A tryptophan on a strand, surrounded by loops that carry prolines, a valine, a phenylalanine and several charged residues, marks the binding site on our target, a YbhB/YbcL family Raf kinase inhibitor-like protein. A 74-residue minibinder faces it with two helices. The structures and binding effects described here may be plausible, but they are predictions, not measurements.

Target sequence: MRRLVLVSAGLLSVLVAQGAEMDLNSQAFRPGGMIPAKYTCDGADISPPLTLPDPPAGTKSFALIMDDPDAPVGTWVHWVIWNIPATTRALEENIPKTASLPNGARQGTNDFKRIGYGGPCPPSGTHRYFFKLYALDTTLNLPPETTKSVLEDTMRGHILVQADLIGKYTR

Starting binder: EDEEEELEELLEELIEFMEAFLKDMMEMLERMSPEERRRNRPRIRRRMEQYIIMMAGMFARLMEKVRRYRRRKR

Structure prediction before any mutation:
């Protein structure tokens, strides 16, 4: 009875924490839905609006990586951003393409070799774009040359929870 | 050996991307009148530049994988 209760409570806590504690959403598209052309190379190529969740206790900052695993010859990185204040609940569309943001967040270098957001631009087919949000127990001191791999290495051991939002784009 | 097949598949993926890029650019231009092409020259240039950057990045990744494979075979 006690072993069953402890396992059930532990299992329930893990499931609730992973499924209910942190969801990343956008007002511009539904999870798994099509990203509007406005946020792609077919439009203004600006970042979409994002709604950030309440993070778990102990969160000091958010980080976000947007990438396309369906790109040829490996995952193509579209956006790297960190030190988003833990009190942040929305990223408005069209985040400036600068290394430092007014709220204290920092942006790194995407695979287009530019700072900030670069939108979907698949020449054919439907690609999935993963917006991966991380709640971190620390802030990070990283330069604007920071890529996805450097951010991931630096976050290792500091990630409290992760949430993914998937958008699709087809031309 | 399985790595050789992987490299060949990645090369084919890159070739297919280049073909899709050319098709996309041609279709975009064909949908525009000469006046529209002039008006949209910055957008056309931006799209071309993005595809070139993507192809260069993908090619660089392929060449790094080829270099690693050749080092392991030595």
């Amino acid at each position: 009875m006690r072993r069953l209760v402890l396992v059930s409570a532990g299992l329930l806590s893990v499931l609730v924490a992973q499924g209910a504690e942190m969801d990343l959403n956008s007002q511009a598209f539904r999870p798994g839905g099509m990203i509007p052309a406005k946020y792609t190379c077919d439009g203004a190529d600006i970042s979409p609006p994002l709604t950030l969740p309440d993070p778990p206790a102990g969160t000091k900052s958010f980080a976000l990586i947007m990438d396309d695993p369906d790109a040829p010859v490996g995952t193509w990185v579209h956006w790297v951003i960190w030190n988003i204040p833990a009190t942040t609940r929305a990223l408005e569309e069209n985040i400036p393409k600068t290394a430092s943001l007014p709220n204290g967040a920092r942006q790194g270098t995407n695979d287009f070799k530019r700072i900030g957001y670069g939108g979907p631009c698949p020449p054919s087919g439907t690609h999935r774009y993963f917006f991966k949000l991380y709640a971190l127990d620390t802030t990070l001191n990283l330069p604007p040359e920071t890529t996805k791999s450097v951010l991931e290495d630096t976050m290792r051991g500091h990630i409290l929870v992760q949430a993914d939002l998937i958008g699709k784009y087809t031309r | 050996e399985d790595e050789e097949e992987e490299l060949e598949e990645l090369l084919e993926e890159l070739i297919e991307f280049m073909e899709a890029f050319l098709k996309d650019m041609m279709e975009m231009l064909e949908r525009m009148s000469p006046e529209e092409r002039r008006r949209n020259r910055p957008r056309i240039r931006r799209r071309m530049e993005q595809y070139i950057i993507m192809m260069a990045g993908m090619f660089a990744r392929l060449m790094e994988k080829v270099r690693r494979y050749r080092r392991r075979k030595r």

Each trial is compared with the reference, the best design so far, which is initially the starting binder.

## Trial 1: F21I

What does F21I, in the binder's first helix, do? The modelled interaction gets much stronger. The phenylalanine only grazes the target's P123, whereas isoleucine settles against it. A proline ring offers a small nonpolar surface, which the compact side chain seems to fit better. F21I enters the reference.

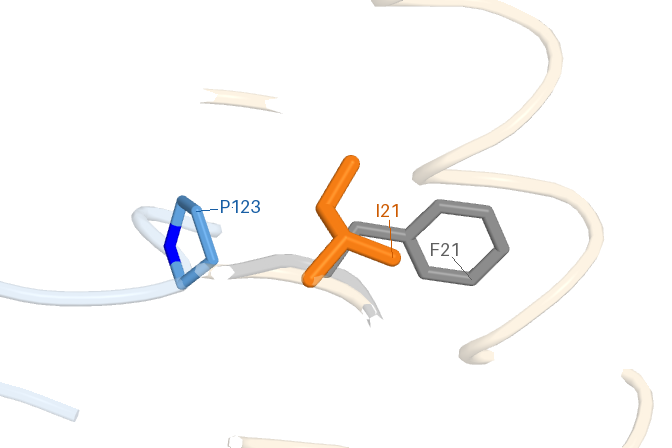
F21I beside the target's P123, with the old side chain in gray, the new one in orange and target residues in blue. Dashes in these pictures mark polar contacts in a single prediction; a bond that most other predictions lack is treated as absent in the text.

## Trial 2: E30D

And if we shorten an acidic side chain with E30D? The mutation is predicted to be tolerated. Neither residue keeps a steady contact with the target, and the charge is unchanged. The reference stays.

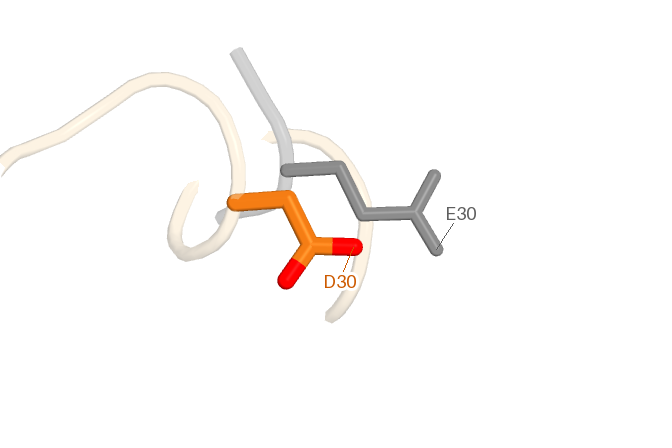
E30D, with no target residue near enough to be drawn.

## Trial 3: R61Y

How does R61Y fare in the second helix? The predicted effect is strongly negative. Arginine hydrogen-bonds to the target's backbone at G74 and T75, lies against W76 and forms a salt bridge with D111. Tyrosine trades all this for contact with V73, and the binder's M58 also leaves W76. A rigid ring may be unable to follow this loop as a flexible chain does. We keep arginine.

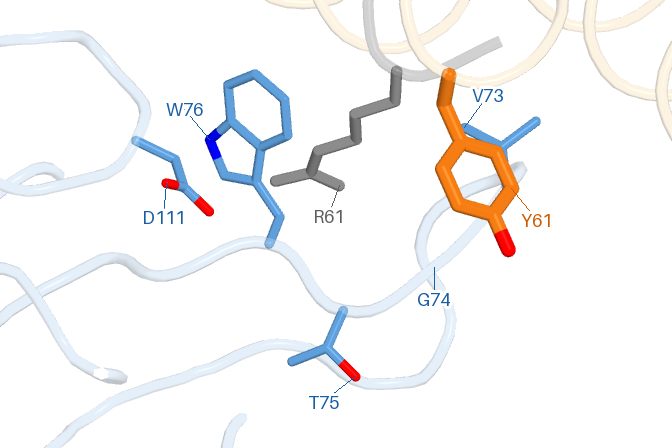
R61Y with the target's V73, G74, T75, W76 and D111.

## Trial 4: E13A

What happens when E13A trims a first-helix side chain? The modelled interaction hardly changes. Glutamate's hydrogen bond to the target's V73 backbone disappears, and alanine only brushes P72, so that bond apparently contributes little. The reference is unchanged.

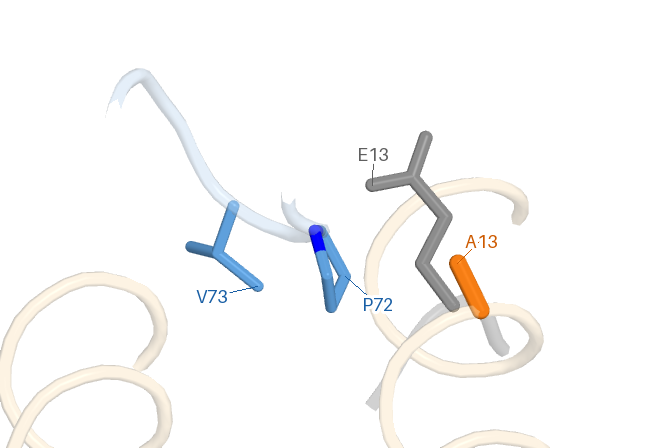
E13A near the target's P72 and V73.

## Trial 5: Y51E

What about swapping a ring for a charge with Y51E? This is predicted to be very damaging. Glutamate forms a salt bridge with the target's R171 but gives up tyrosine's packing against C121 and P123. An exposed ion pair competes with water and probably cannot repay the lost nonpolar contact. Tyrosine stays.

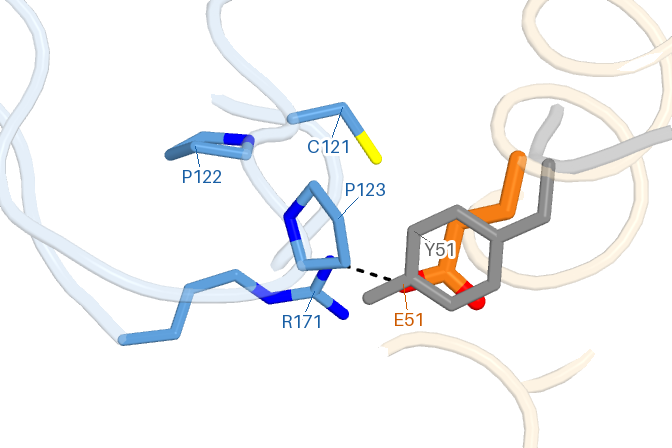
Y51E with the target's C121, P122, P123 and R171.

## Trial 6: G57W

Where does G57W, from the smallest residue to the largest, take us? The modelled interaction gets much weaker. Glycine sits just within reach of the target's W76; with tryptophan, the binder has no reliable placement. There are no new contacts to interpret, though crowding is a reasonable guess. We keep glycine.

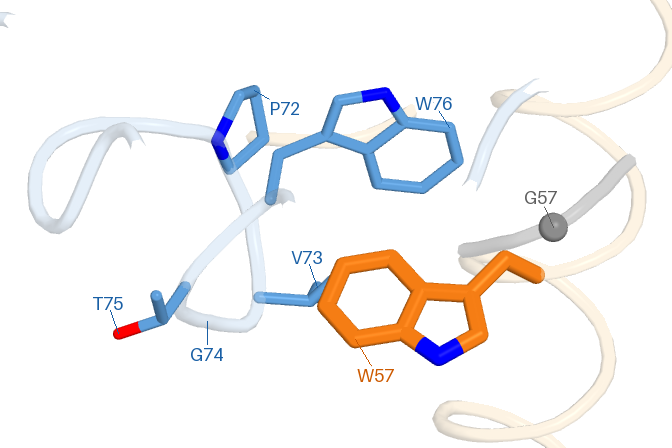
G57W beside the target's stretch from P72 to W76.

## Trial 7: M54V

What follows from M54V, one nonpolar residue for another? The predicted effect is negative. Both side chains rest against the target's W76 and F112, so the contacts alone do not explain it. Short, branched valine may fill the space less well, and it is less suited to a helix. Methionine remains.

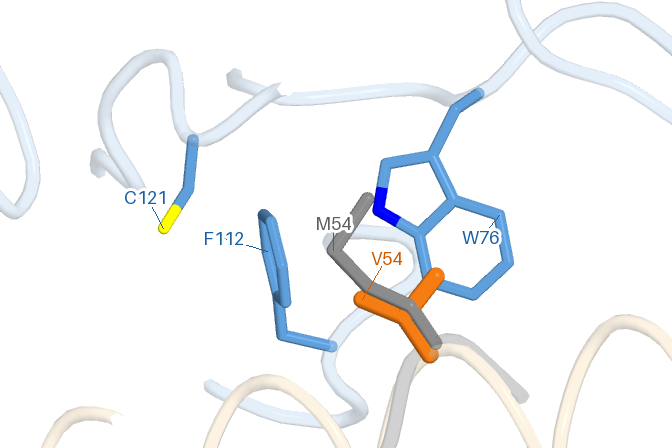
M54V with the target's W76, F112 and C121.

## Trial 8: L10F

How does the first helix take L10F? The modelled interaction becomes far weaker. Leucine skims the target's V73, and phenylalanine merely skims P72. Meanwhile the binder's E13 and R61 lose hydrogen bonds to that loop's backbone, and its M58 loses W76, suggesting that the ring shifts how the binder sits. The mutation is dropped.

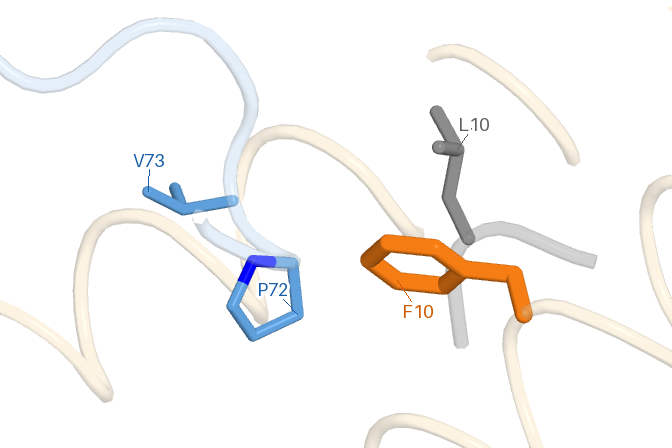
L10F near the target's P72 and V73.

## Trial 9: I53F

What does a ring do in the second helix, with I53F? It is predicted to be highly damaging. Isoleucine sits against the target's F112, while phenylalanine makes only glancing contact with W76, F112 and R114. The larger side chain seems to find no room to settle. The reference stands.

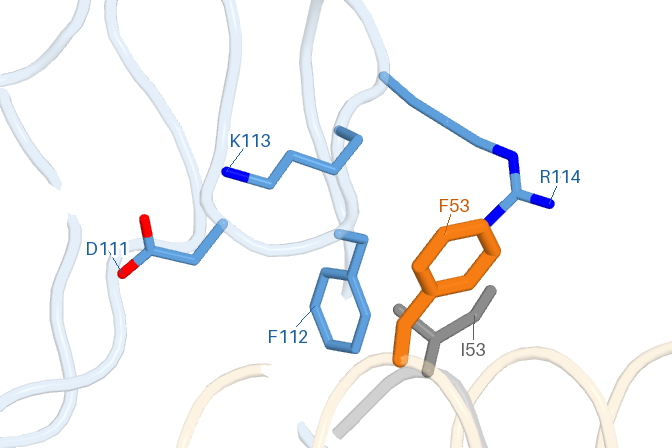
I53F with the target's D111, F112, K113 and R114.

## Trial 10: R46F

And R46F, nearer the start of that helix? The mutation is predicted to be advantageous. Arginine has no lasting partner on the target, but phenylalanine lies against C41 and D45, and the binder's M54 now reaches the target's C121. The ring probably helps by covering unused surface. R46F joins the reference.

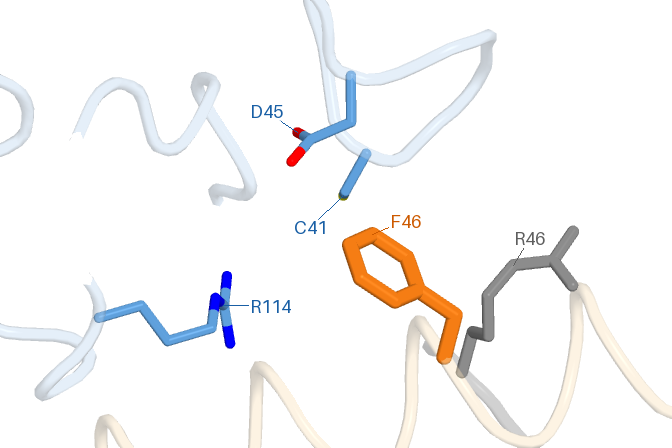
R46F with the target's C41, D45 and R114.

## Trial 11: M54Q

What if M54Q brings in a polar side chain? The predicted effect is neutral. Glutamine keeps methionine's contacts with the target's W76 and F112 and replaces packing against C121 with a hydrogen bond to its backbone, while the binder's R61 loses its bond to V73. Taken with valine, this suggests that length and flexibility matter more here than being strictly nonpolar. We keep methionine.

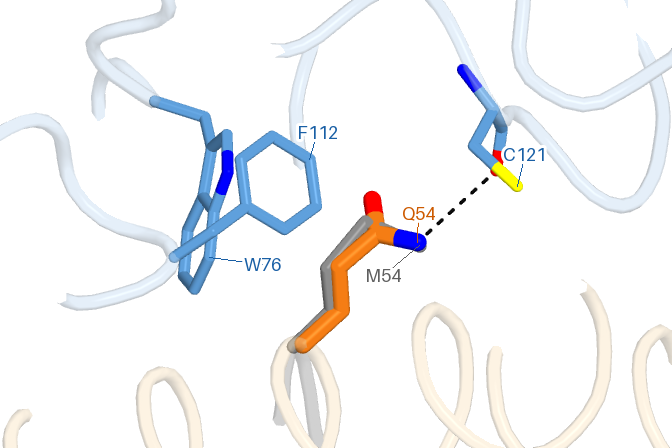
M54Q among the target's W76, F112 and C121.

## Trial 12: I52D, I53A, M58Q, R61M

What do I52D, I53A, M58Q and R61M do together? The modelled interaction gets stronger. Binder position 52 stays clear of the target, and A53 still touches the target's F112. Glutamine 58 gives up the target's W76 but keeps P72 and V73 and hydrogen-bonds to the backbone of V73 and G74. Methionine 61 lies along V73, G74 and W76, without arginine's hydrogen bonds or its salt bridge to D111.

The binder's L10, L62 and K65 also close around the target's V73, as E13 loses its bond there. A snugger grip on this loop may explain the gain, but no single mutation can be credited. All four enter the reference.

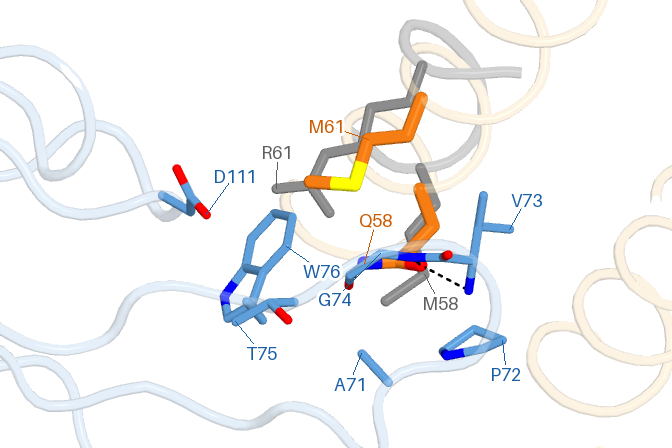
R61M and M58Q with the target's A71 to W76 and D111.

## Trial 13: M54Q

How does M54Q behave in these new surroundings? It is predicted to be tolerated. Glutamine again stays against the target's W76 and F112 and bonds to the C121 backbone, while the binder's D24 loses its packing against the target's R171. With no net gain, methionine stays.

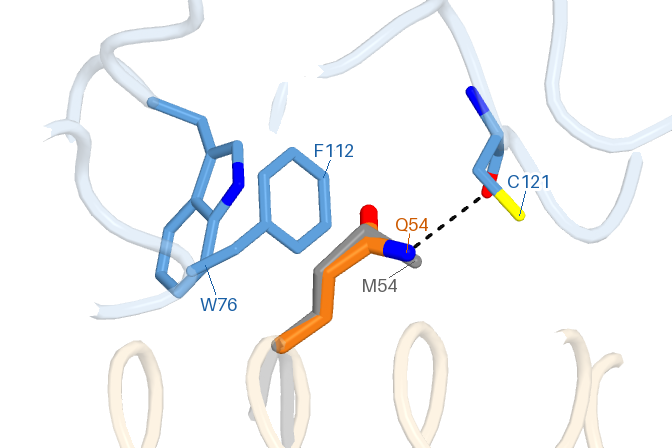
M54Q with the target's W76, F112 and C121.

## Trial 14: D24E, Y51F, M54Y, M61Q

What comes of combining D24E, Y51F, M54Y and M61Q? The predicted effect is sharply negative. The binder's E24 loses aspartate's salt bridge to the target's R171, and F51 loses tyrosine's hold on C121, P123 and R171. Y54 exchanges C121 for P72, and Q61 leaves W76 while bonding to the G74 backbone.

The binder's L10, F17 and A20 also lose packing, suggesting that the first helix loosens, though we cannot say which mutation is responsible. None is kept.

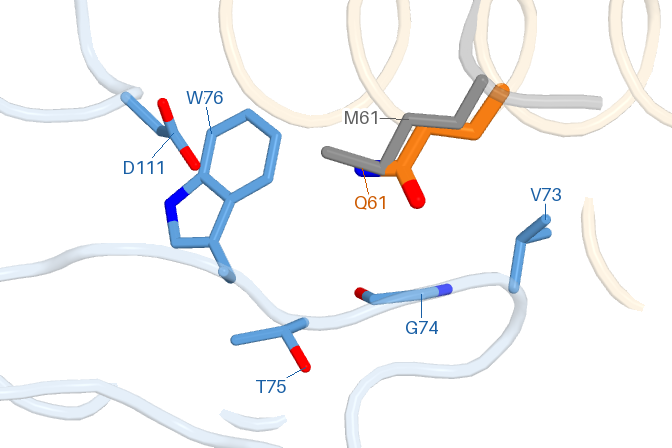
M61Q with the target's V73, G74, T75, W76 and D111.

## Trial 15: D24S

What does removing a charge with D24S do? The modelled interaction stays about the same. Serine gives up the salt bridge to the target's R171 and only brushes it and P123, while the binder's R47 gains packing and a backbone hydrogen bond at the target's C41. The bridge is either minor or compensated. We keep aspartate.

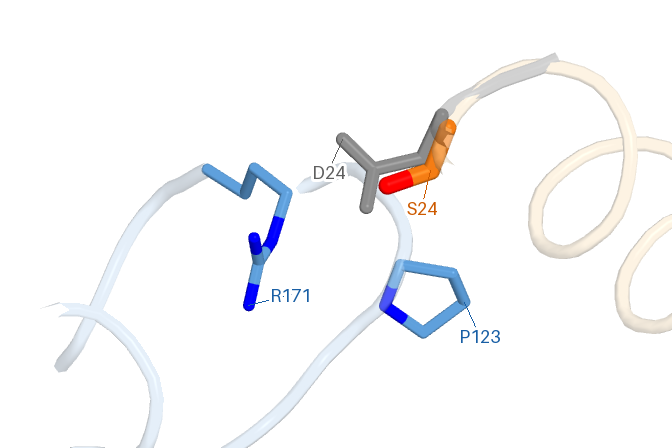
D24S near the target's P123 and R171.

## Trial 16: D2T

And D2T, at the binder's N-terminal end? The predicted effect is negligible. Neither side chain engages the target steadily, which fits the outcome. The reference holds.

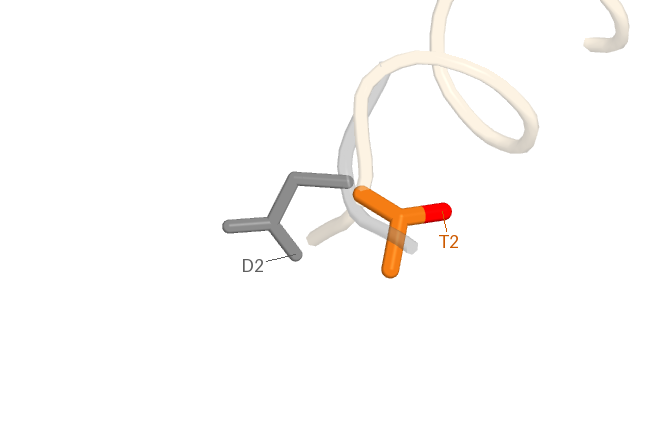
D2T, with no target residue close enough to show.

## Trial 17: F17V, F46Y, Y51V, M61W

How do F17V, F46Y, Y51V and M61W fare as a set? They are predicted to be severely damaging. In the reference, the binder's F17 covers the target's P72 and P123, F46 meets C41 and D45, Y51 engages C121, P123 and R171, and M61 lines V73, G74 and W76. With all four replaced, no dependable binding arrangement emerges, so the blame cannot be divided. The set is discarded.

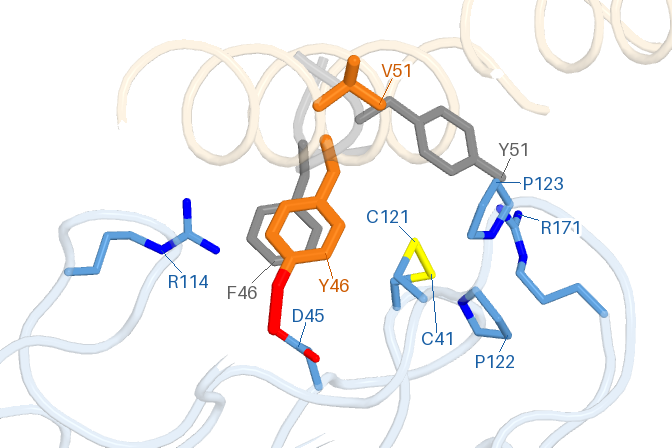
F46Y and Y51V with the target's C41, D45, R114, C121 to P123 and R171.

## What the target wants

The best design is that of trial 12, carrying F21I, R46F, I52D, I53A, M58Q and R61M. Its interface is confidently modelled, and its predicted interaction is much stronger than at the start.

Final binder: EDEEEELEELLEELIEFMEAILKDMMEMLERMSPEERRRNRPRIRFRMEQYDAMMAGQFAMLMEKVRRYRRRKR

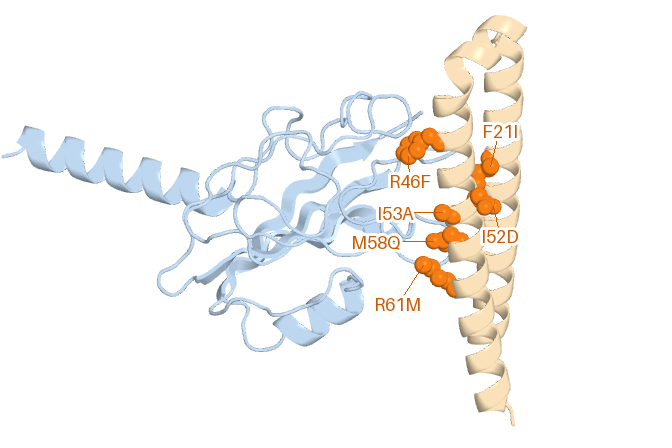
The final complex, with the target in pale blue, the binder in pale orange and the side chains that differ from the start as orange spheres.

The predictions favor close, mostly nonpolar cover of the target's loops. Around its P123, that means isoleucine at binder position 21 and tyrosine at 51, accompanied by F17 and A20. Against its C41 and D45, they favor phenylalanine at 46. Its W76 and F112 suit a long, unbranched methionine or glutamine at 54, with alanine or isoleucine at 53 and glycine at 57. Its V73 loop is best held by the combination that includes glutamine at 58 and methionine at 61, ringed by the binder's L10, L14, L62 and K65.

The predictions argue against large rings at binder positions 10, 53, 57 and 61, valine at 54, and trading the ring at 51 for a charge. The polar contacts of the binder's E13 and D24 appear dispensable, so this site seems to reward fit more than extra salt bridges.